# Reshaping an antibody interface with Stage V sporulation protein S

The starting design was an antibody Fv modelled against Stage V sporulation protein S, with its binding loops gathered around several target strands and the loops adjoining them.

Target sequence: MEVLKVSARSRSTAVAGAIAGVIREGNVAEVQAIGAGAVNQAVKAVAIARTYLEEDGIDIVCIPSFVEIDIDGQERTAVKLTVRRAS

Starting design: VH: QVQLVQSGGEVKKPGASVKVSCKASGYSLSENGISWVRQAPGQGLEWMGWINGWLVETKYAQKVQGRVSMTIDTHTSTANMELRSLRSDDTAVYYCAKFDYEVLREKDYKGKAVWGQGTTVTVSS VL: DVVMTQSPLSLPVTLGQPASISCRSSQSLLQRLGHNALSWFQQRPGQSPRRLIYKASYRDSGVPDRFSGSGSGTDFTLKISRVEAEDVGVYYCMQTVEFPYTFGGGTKVEIK

Modelled complex:
């Protein structure tokens, strides 16, 4: 499993390439985002990664959940997108 | 191991500016945050603000809002705090600190806060 | 701003005896996933502060087990089960539930 931290300034195509790479290696991608802008970029990245992986004949699923992240003494809830092969 | 090493002490006149640097080793400023805390002589701790490289977020205490700038330079692994329009009540030891912890597993944590050694800033005529 | 009130302001203690420091917040520090955003720091004379406790009750790495934290919501306690000479200093609580982060006023621990 590989963790990918996404910010509101992340480029969705770059994140998508990272997701696709993790999936091609047979791993699970855990995408973490805090805040609406970061979540937007993360979801776009998954959608773009799906397009990349179609070329390889790979189908994926995305399972959203929450994860607690300590940010300099403050617990913040992040959205976690678990991306894995559909089978 | 994480270390935070700060720039040396400074003496300034009222109205001047000061820049305190904090070099981080073993800790990625592009993925994490740094708080700045000051302590006037004989007084308690006062949080000044915080910057986080992952969130691309900066927060300042109201008392210094408008006079402070906090930045991160990822190439040199250095956090900087600049305080402008200095007043005598800005005389203090300034600390950078990290307050994160590591998640080992569900409800199993390993924390290690690290403070810099402190930078004495004296503002006098 | 969240106001953090510590008591007592000065705490003379006897070596080998327990000590207890109180911290009260003006609003709940309980966060969404059930953790309190409350830390305790120790500052020995002439030194940088060090964190003792985070999340109200978790000891920071390298902190002796004679230090323990408890409480939830608005009332928190730091306990030292057997005070040692090296425990002399000022103790601060700090909340991180919301910006700006705020410290308590401090409790000075001295040996009688």
């Amino acid at each position: 499993m590989e963790v990918l931290k996404v910010s509101a300034r992340s480029r969705s195509t770059a994140v998508a390439g990272a997701i696709a790479g993790v999936i091609r290696e047979g791993n699970v991608a855990e995408v973490q985002a805090i805040g609406a802008g970061a979540v937007n970029q993360a979801v776009k990245a998954v959608a773009i990664a799906r397009t990349y992986l179609e070329e390889d004949g790979i189908d994926i699923v995305c399972i959203p959940s929450f994860v607690e992240i300590d940010i300099d003494g403050q617990e913040r809830t992040a959205v976690k997108l678990t991306v894995r092969r559909a089978s | 191991q994480v270390q935070l090493v700060q720039s040396g002490g400074e003496v300034k006149k009222p109205g001047a500016s000061v820049k305190v640097s904090c070099k981080a080793s073993g800790y990625s400023l592009s993925e994490n945050g740094i708080s700045w805390v000051r302590q006037a002589p004989g007084q308690g701790l006062e949080w000044m603000g915080w910057i986080n490289g992952w969130l691309v977020e900066t927060k300042y205490a109201q008392k210094v809002q408008g006079r402070v700038s906090m930045t991160i330079d990822t190439h040199t692994s250095t956090a900087n705090m600049e305080l402008r329009s200095l007043r005598s009540d800005d005389t203090a030891v300034y600390y950078c600190a990290k307050f994160d912890y590591e998640v080992l597993r569900e409800k199993d944590y390993k924390g290690k806060a690290v403070w810099g050694q402190g930078t004495t800033v004296t503002v006098s005529s | 701003d969240v106001v953090m009130t510590q008591s007592p302001l000065s705490l003379p203690v006897t070596l080998g005896q327990p000590a207890s420091i109180s911290c009260r917040s003006s609003q709940s520090l309980l966060q969404r996933l059930g953790h309190n955003a409350l830390s305790w720091f120790q500052q020995r004379p002439g030194q940088s502060p060090r964190r003792l406790i985070y999340k109200a009750s978790y000891r920071d790495s390298g902190v002796p087990d004679r230090f323990s934290g408890s409480g939830s919501g608005t009332d928190f306690t730091l306990k030292i089960s057997r005070v040692e000479a090296e425990d002399v200093g000022v103790y601060y609580c700090m909340q991180t539930v919301e910006f700006p982060y705020t410290f308590g006023g401090g409790t000075k621990v001295e040996i009688k």

Residues are numbered sequentially along each chain, not by an antibody scheme. All structures and effects came from comparing computed models, and nothing was measured.

In CDR-H2, heavy Trp54 lay against target Lys5, Ser7, Gln32, Ile34, Ile69 and Ile71 and hydrogen-bonded to the backbone of Val6. Beside it, heavy Leu55 covered target Ile34 and Ile71, and heavy Glu57 paired with target Arg76. The light chain met the target's acidic stretch from Glu68 to Glu75, which includes a turn at Asp72 and Gly73.

## The isoleucine patch and the nearby turn

The heavy L55I/A97S mutant was predicted to be affinity-neutral. Ile55 rested on target Ile34 and Ile71 as leucine had, and heavy position 97, at the base of CDR-H3, made no lasting contact as alanine or serine. The patch apparently accepted either aliphatic shape. The starting sequence remained the working design.

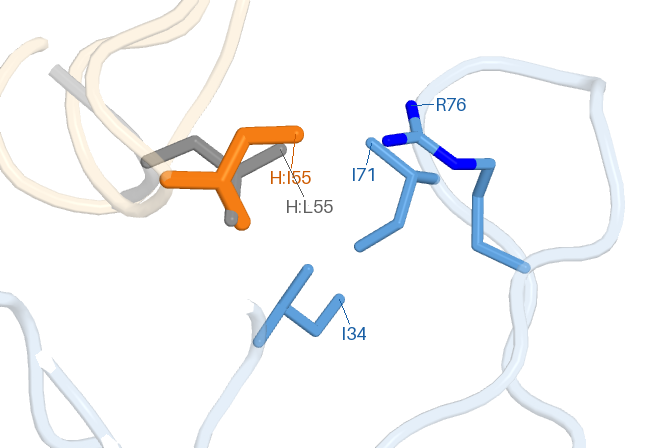
Heavy L55I is shown with the old side chain in gray, the new one in orange, and target Ile34, Ile71 and Arg76 in blue. Here and below, any dashes link polar atoms that lie close in one sampled model; the description keeps to bonds found in a majority of the models.

Under heavy G33F/I34L, predicted binding was far worse. In CDR-H1, Gly33 had grazed target Asp72, while heavy Ile34 had no stable contact. The mutant could not be placed reliably on the target and was dropped. A phenyl ring may not fit where glycine lay so near the turn, although the two changes were not separated.

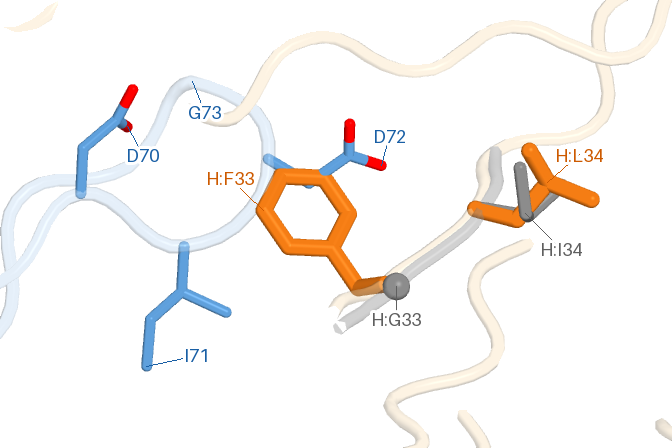
Heavy G33F/I34L is laid onto the earlier design's pose, beside target Asp70, Ile71, Asp72 and Gly73.

Checked in silico, heavy D100W with light V97F looked like a wash. Heavy Asp100 had brushed target Asp70 and Asp72, and tryptophan brushed only Asp72. Light position 97 kept its hydrogen bond to target Gln74, made through the main chain and so available to either residue. Heavy Trp50 lost its contact with target Ile71. Neither new ring found a substantial surface to cover, and neither was kept.

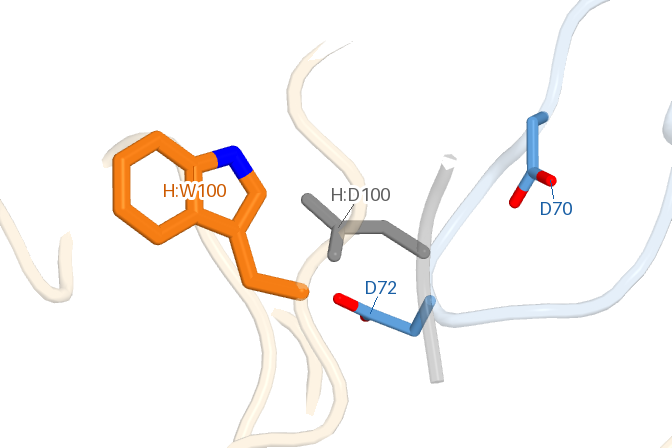
Heavy D100W is shown with target Asp70 and Asp72.

Heavy L55T seemed to diminish predicted affinity sharply. Leucine had covered target Ile34 and Ile71, whereas the threonine mutant gave no dependable pose and was discarded. Threonine branches near the backbone just as the tolerated isoleucine does, so its shorter reach and polar hydroxyl were the likelier problems on this hydrophobic surface.

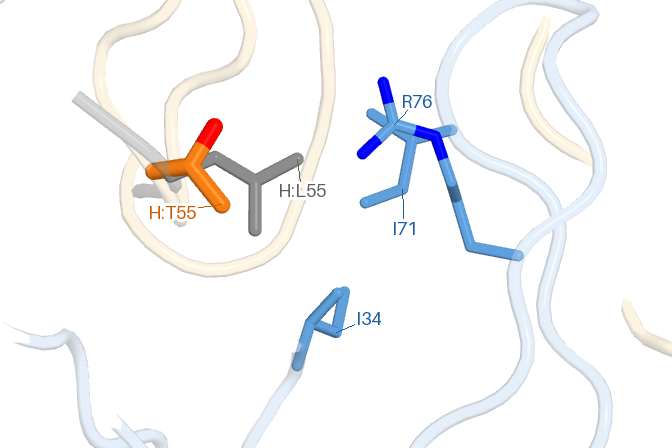
Heavy L55T is shown with target Ile34, Ile71 and Arg76.

## CDR-H3 and the light chain along the acidic stretch

In the modelled complex, heavy E102S/L104G was affinity-enhancing, and it became the working design. Neither CDR-H3 position held a persistent target contact before or after, so the contacts did not explain the gain. Removing a negative charge near an acidic surface may have helped, as may the backbone freedom of glycine.

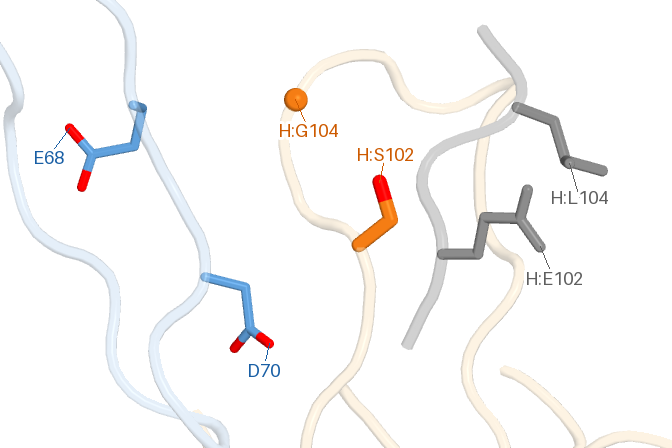
Heavy E102S/L104G is shown near target Glu68 and Asp70, with the old binder laid onto the new pose.

Under heavy Y101E with light V97L, computed binding was essentially unaffected. Heavy Glu101 lay against target Asp70 and Gly73 as tyrosine had, but brought its negative charge close to that of Asp70. Light Leu97 preserved the main-chain bond to target Gln74, and light Tyr101 gained a hydrogen bond to the backbone of target Asp72. Repulsion and new bonding may have offset each other. The working design stayed as it was.

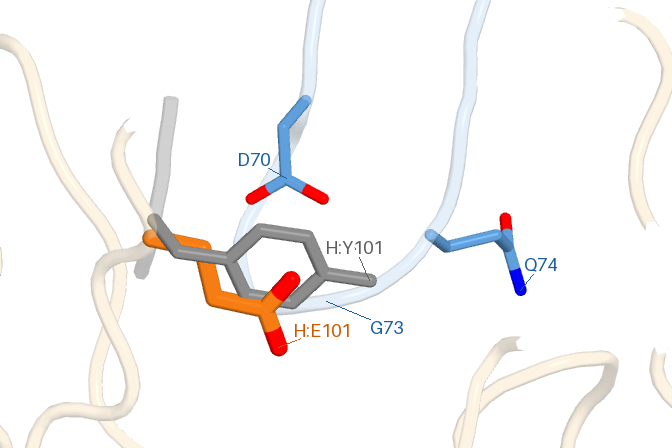
Heavy Y101E is shown with target Asp70, Gly73 and Gln74.

On computation, light H35Y/F99D looked like a major downgrade. Light His35 and Phe99 had made only glancing contact with target Glu75 and Gln74, respectively, yet the mutant had no trustworthy pose and was set aside. An added carboxylate near an acidic stretch, the loss of the phenyl ring or the bulk of tyrosine could each have been responsible.

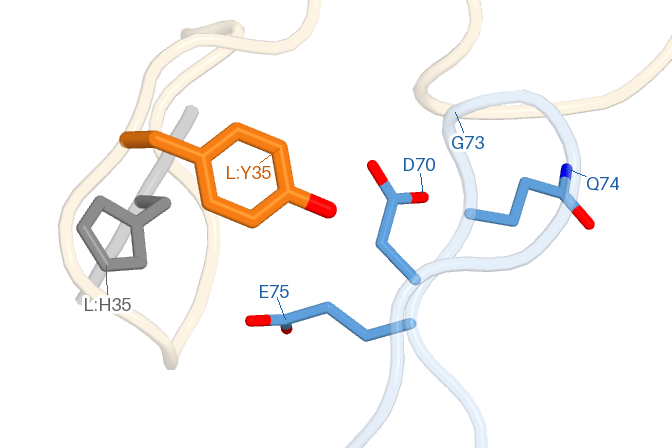
Light H35Y is shown with target Asp70, Gly73, Gln74 and Glu75.

Light T96K seemed to enhance modelled affinity and was carried forward. In CDR-L3, threonine had touched target Gly73 and hydrogen-bonded to its backbone. Lysine instead lay along target Asp72 and formed a salt bridge with it, suggesting that a long, positive side chain suited this acidic turn.

The surroundings shifted too. Heavy Trp50 moved its packing from target Asp72 to Gln74, heavy Asn52 lost a hydrogen bond to Asp72, and heavy Glu31 gained contact with target Lys5. Light Gln31 switched its hydrogen bond from the backbone of target Glu75 to that of Gly73.

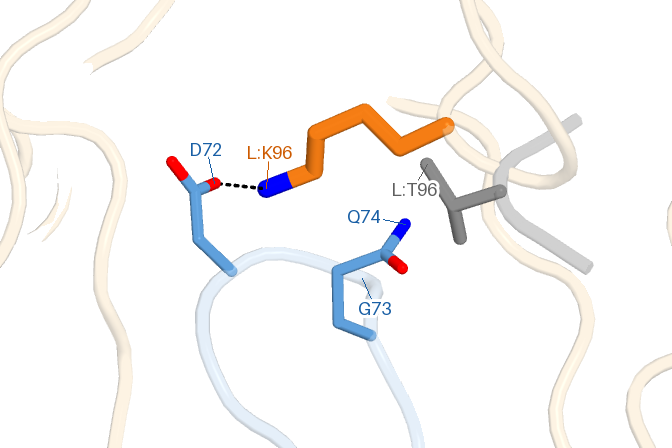
Light T96K is shown with target Asp72, Gly73 and Gln74.

## The heavy chain around target Lys5 and Arg76

The heavy E31V/R105L mutant was computed to be affinity-neutral and was not retained. Val31 still touched target Lys5 but lacked the main-chain hydrogen bond that Glu31 had made, while heavy Asn32 picked up a bond to that lysine. Heavy Leu105 gave up arginine's salt bridge with target Glu30 and only skimmed target Val3 and Gln32. That bridge was apparently dispensable or compensated.

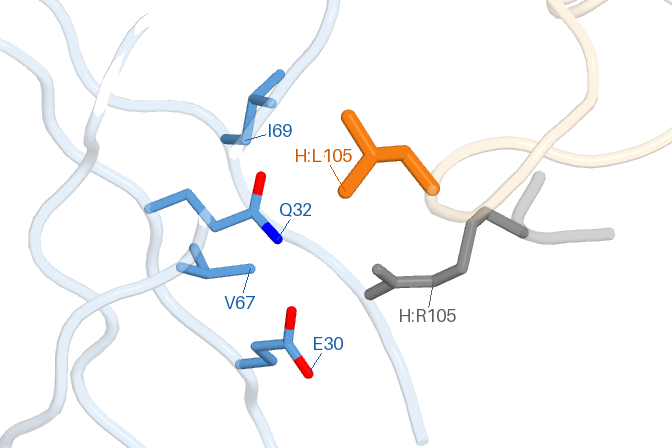
Heavy R105L is shown with target Glu30, Gln32, Val67 and Ile69.

With heavy S35G/E57L, binding was predicted to be worse, and the pair was dropped. Glycine removed the faint contact of heavy Ser35 with target Asp72, and Leu57 merely grazed target Arg76 where glutamate had formed a salt bridge. Light Arg32 also lost its packing on target Glu75 and its bond to that residue's backbone. This mutant alone could not show which loss mattered.

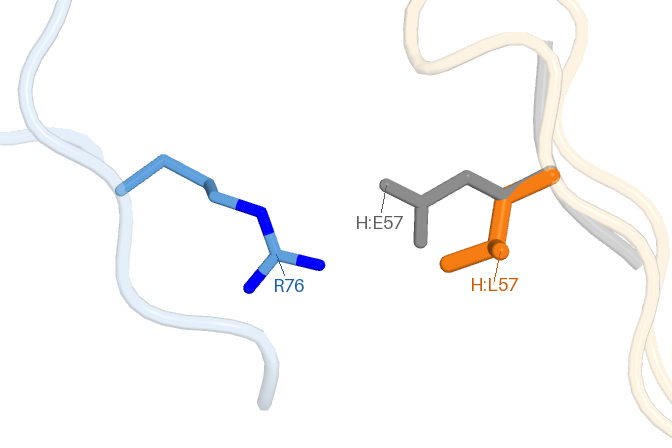
Heavy E57L is shown with target Arg76.

In silico, heavy L55Y looked like a large downgrade and was rejected. Tyrosine still covered target Ile34 and Ile71 and even added a hydrogen bond to Arg76. Elsewhere, contacts around the turn were reshuffled, with some gains, but light Arg32 lost its bond to the backbone of target Glu75 and light Lys55 lost a salt bridge with target Asp70. The larger ring may have nudged the whole Fv into a poorer fit.

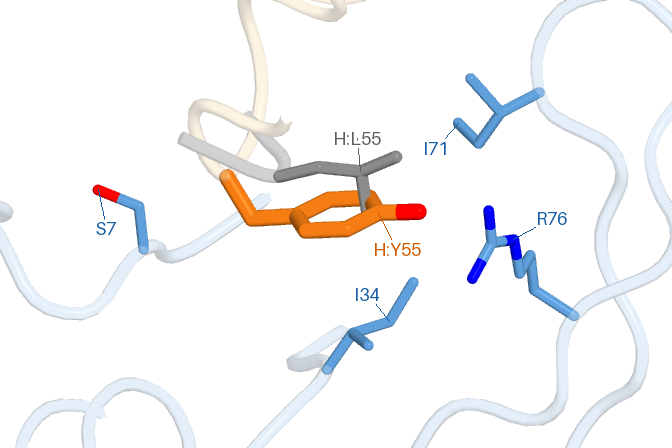
Heavy L55Y is shown with target Ser7, Ile34, Ile71 and Arg76.

## The loops surrounding target Asp72

Heavy F99Q/Y101E appeared to enhance predicted affinity greatly and became the working design. Heavy Phe99 had scarcely reached target Asp72, whereas glutamine settled against it. Heavy Tyr101 had touched and hydrogen-bonded to target Asp70, but glutamate now lay on target Ile69 and formed a salt bridge with Lys5.

Target Asp72 gained hydrogen bonds from heavy Ser35 and the main chain of heavy Asp100, while losing one from heavy Trp50. The light Lys55 bridge to target Asp70 and the light Arg32 bond to the backbone of target Glu75 also went, so those losses alone probably did not explain the L55Y result.

Heavy Y101E had earlier been part of a neutral mutant, in which it sat beside target Asp70. Glutamine, or the light Lys96 acquired since then, may have let it find a positive partner, but neither change in this pair could be credited alone.

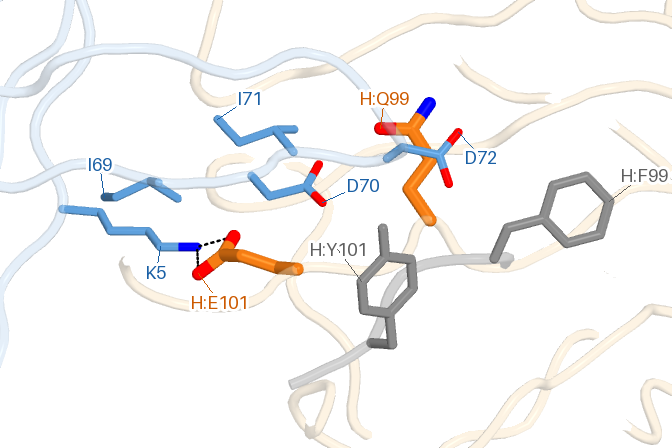
Heavy F99Q/Y101E is shown with target Lys5, Ile69, Asp70, Ile71 and Asp72, with the old binder laid onto the new pose.

Light Y101F was an affinity-neutral change in the modelled complex and was not adopted. Tyrosine had hydrogen-bonded to target Gln74 and the backbone of Asp72, and phenylalanine lay against both residues instead. Heavy Trp50 gained contact with target Ile71, and the main chain of light Lys96 bonded to target Gln74. The hydroxyl seemed expendable while the ring remained.

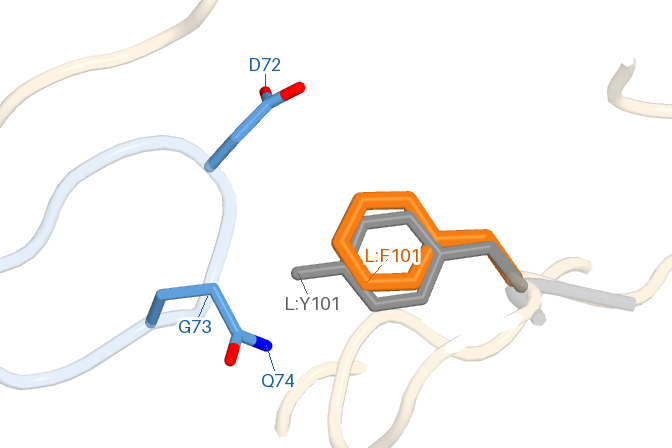
Light Y101F is shown with target Asp72, Gly73 and Gln74.

## The strands flanking the turn

Under light R32K, expected binding was about the same, and arginine stayed. In CDR-L1, Arg32 had formed a salt bridge with target Glu68 and leaned on Glu75. Lysine kept only the main-chain hydrogen bond to Glu75, suggesting that those side-chain contacts added little.

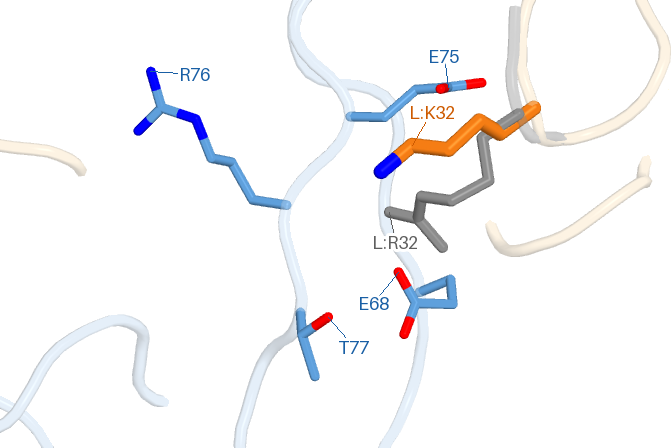
Light R32K is shown with target Glu68, Glu75, Arg76 and Thr77.

Checked by computation, heavy N32Y/L55Y looked like a steep downgrade and was discarded. Heavy position 32 only brushed target Lys5 as either residue. Tyr55 again covered target Ile34 and Ile71 and hydrogen-bonded to Arg76, which leucine had simply touched. Light Arg32 gained a salt bridge with target Glu75, but heavy Glu31 and Trp54 lost packing on target Lys5 and Ser7, respectively. Given its earlier result alone, Tyr55 was the likelier cause.

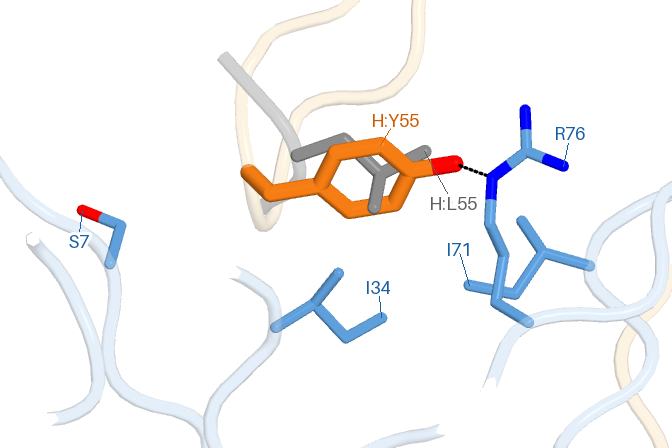
Heavy L55Y is shown beside target Ser7, Ile34, Ile71 and Arg76.

Heavy E57L seemed to leave predicted affinity intact and was not carried forward. The salt bridge with target Arg76 again gave way to a glancing contact, and heavy Ser35 lost its hydrogen bond to target Asp72. This pointed toward S35G, or the combination, as the cause of the earlier S35G/E57L decline, although the working design had changed in between.

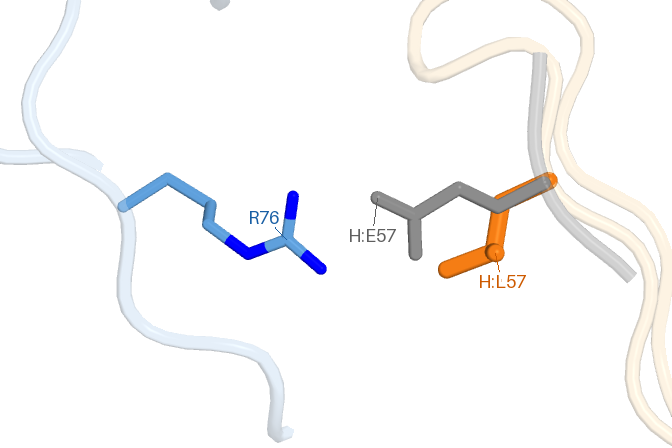
Heavy E57L is shown beside target Arg76.

## The interface as a whole

The best design combined heavy F99Q/Y101E/E102S/L104G with light T96K. It was predicted to bind far better than the starting design, and its interface was modelled with confidence.

Final design: VH: QVQLVQSGGEVKKPGASVKVSCKASGYSLSENGISWVRQAPGQGLEWMGWINGWLVETKYAQKVQGRVSMTIDTHTSTANMELRSLRSDDTAVYYCAKQDESVGREKDYKGKAVWGQGTTVTVSS VL: DVVMTQSPLSLPVTLGQPASISCRSSQSLLQRLGHNALSWFQQRPGQSPRRLIYKASYRDSGVPDRFSGSGSGTDFTLKISRVEAEDVGVYYCMQKVEFPYTFGGGTKVEIK

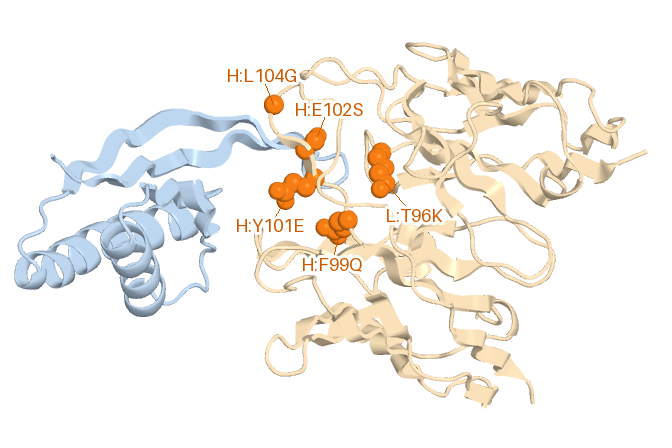
The whole final complex is shown with the target in pale blue, the binder in pale orange, and side chains that differ from the start as orange spheres.

The predictions favored a hydrophobic hold on target Ile34 and Ile71, with a medium-sized aliphatic side chain, leucine or isoleucine, at heavy position 55. Neighboring heavy Trp54 made broad contact in both the starting and final designs, though it was never varied.

Around target Asp72, they favored positive and polar partners: lysine at light position 96, and glutamine at heavy 99 together with a glutamate at heavy 101 that reached target Lys5. They also favored the small pair heavy Ser102 and Gly104, whose main chains hydrogen-bonded to those of target Asp70 and Glu68 in the final model. Either tyrosine or phenylalanine served at light position 101, and the salt bridges from heavy Glu57 and light Arg32 could each be lost at little predicted cost.

The clearest things to avoid were threonine and tyrosine at heavy position 55. The predictions also disfavored heavy G33F/I34L, light H35Y/F99D and, less strongly, heavy S35G/E57L, which argued for care with size and charge near the acidic turn, even at positions that hardly touched it.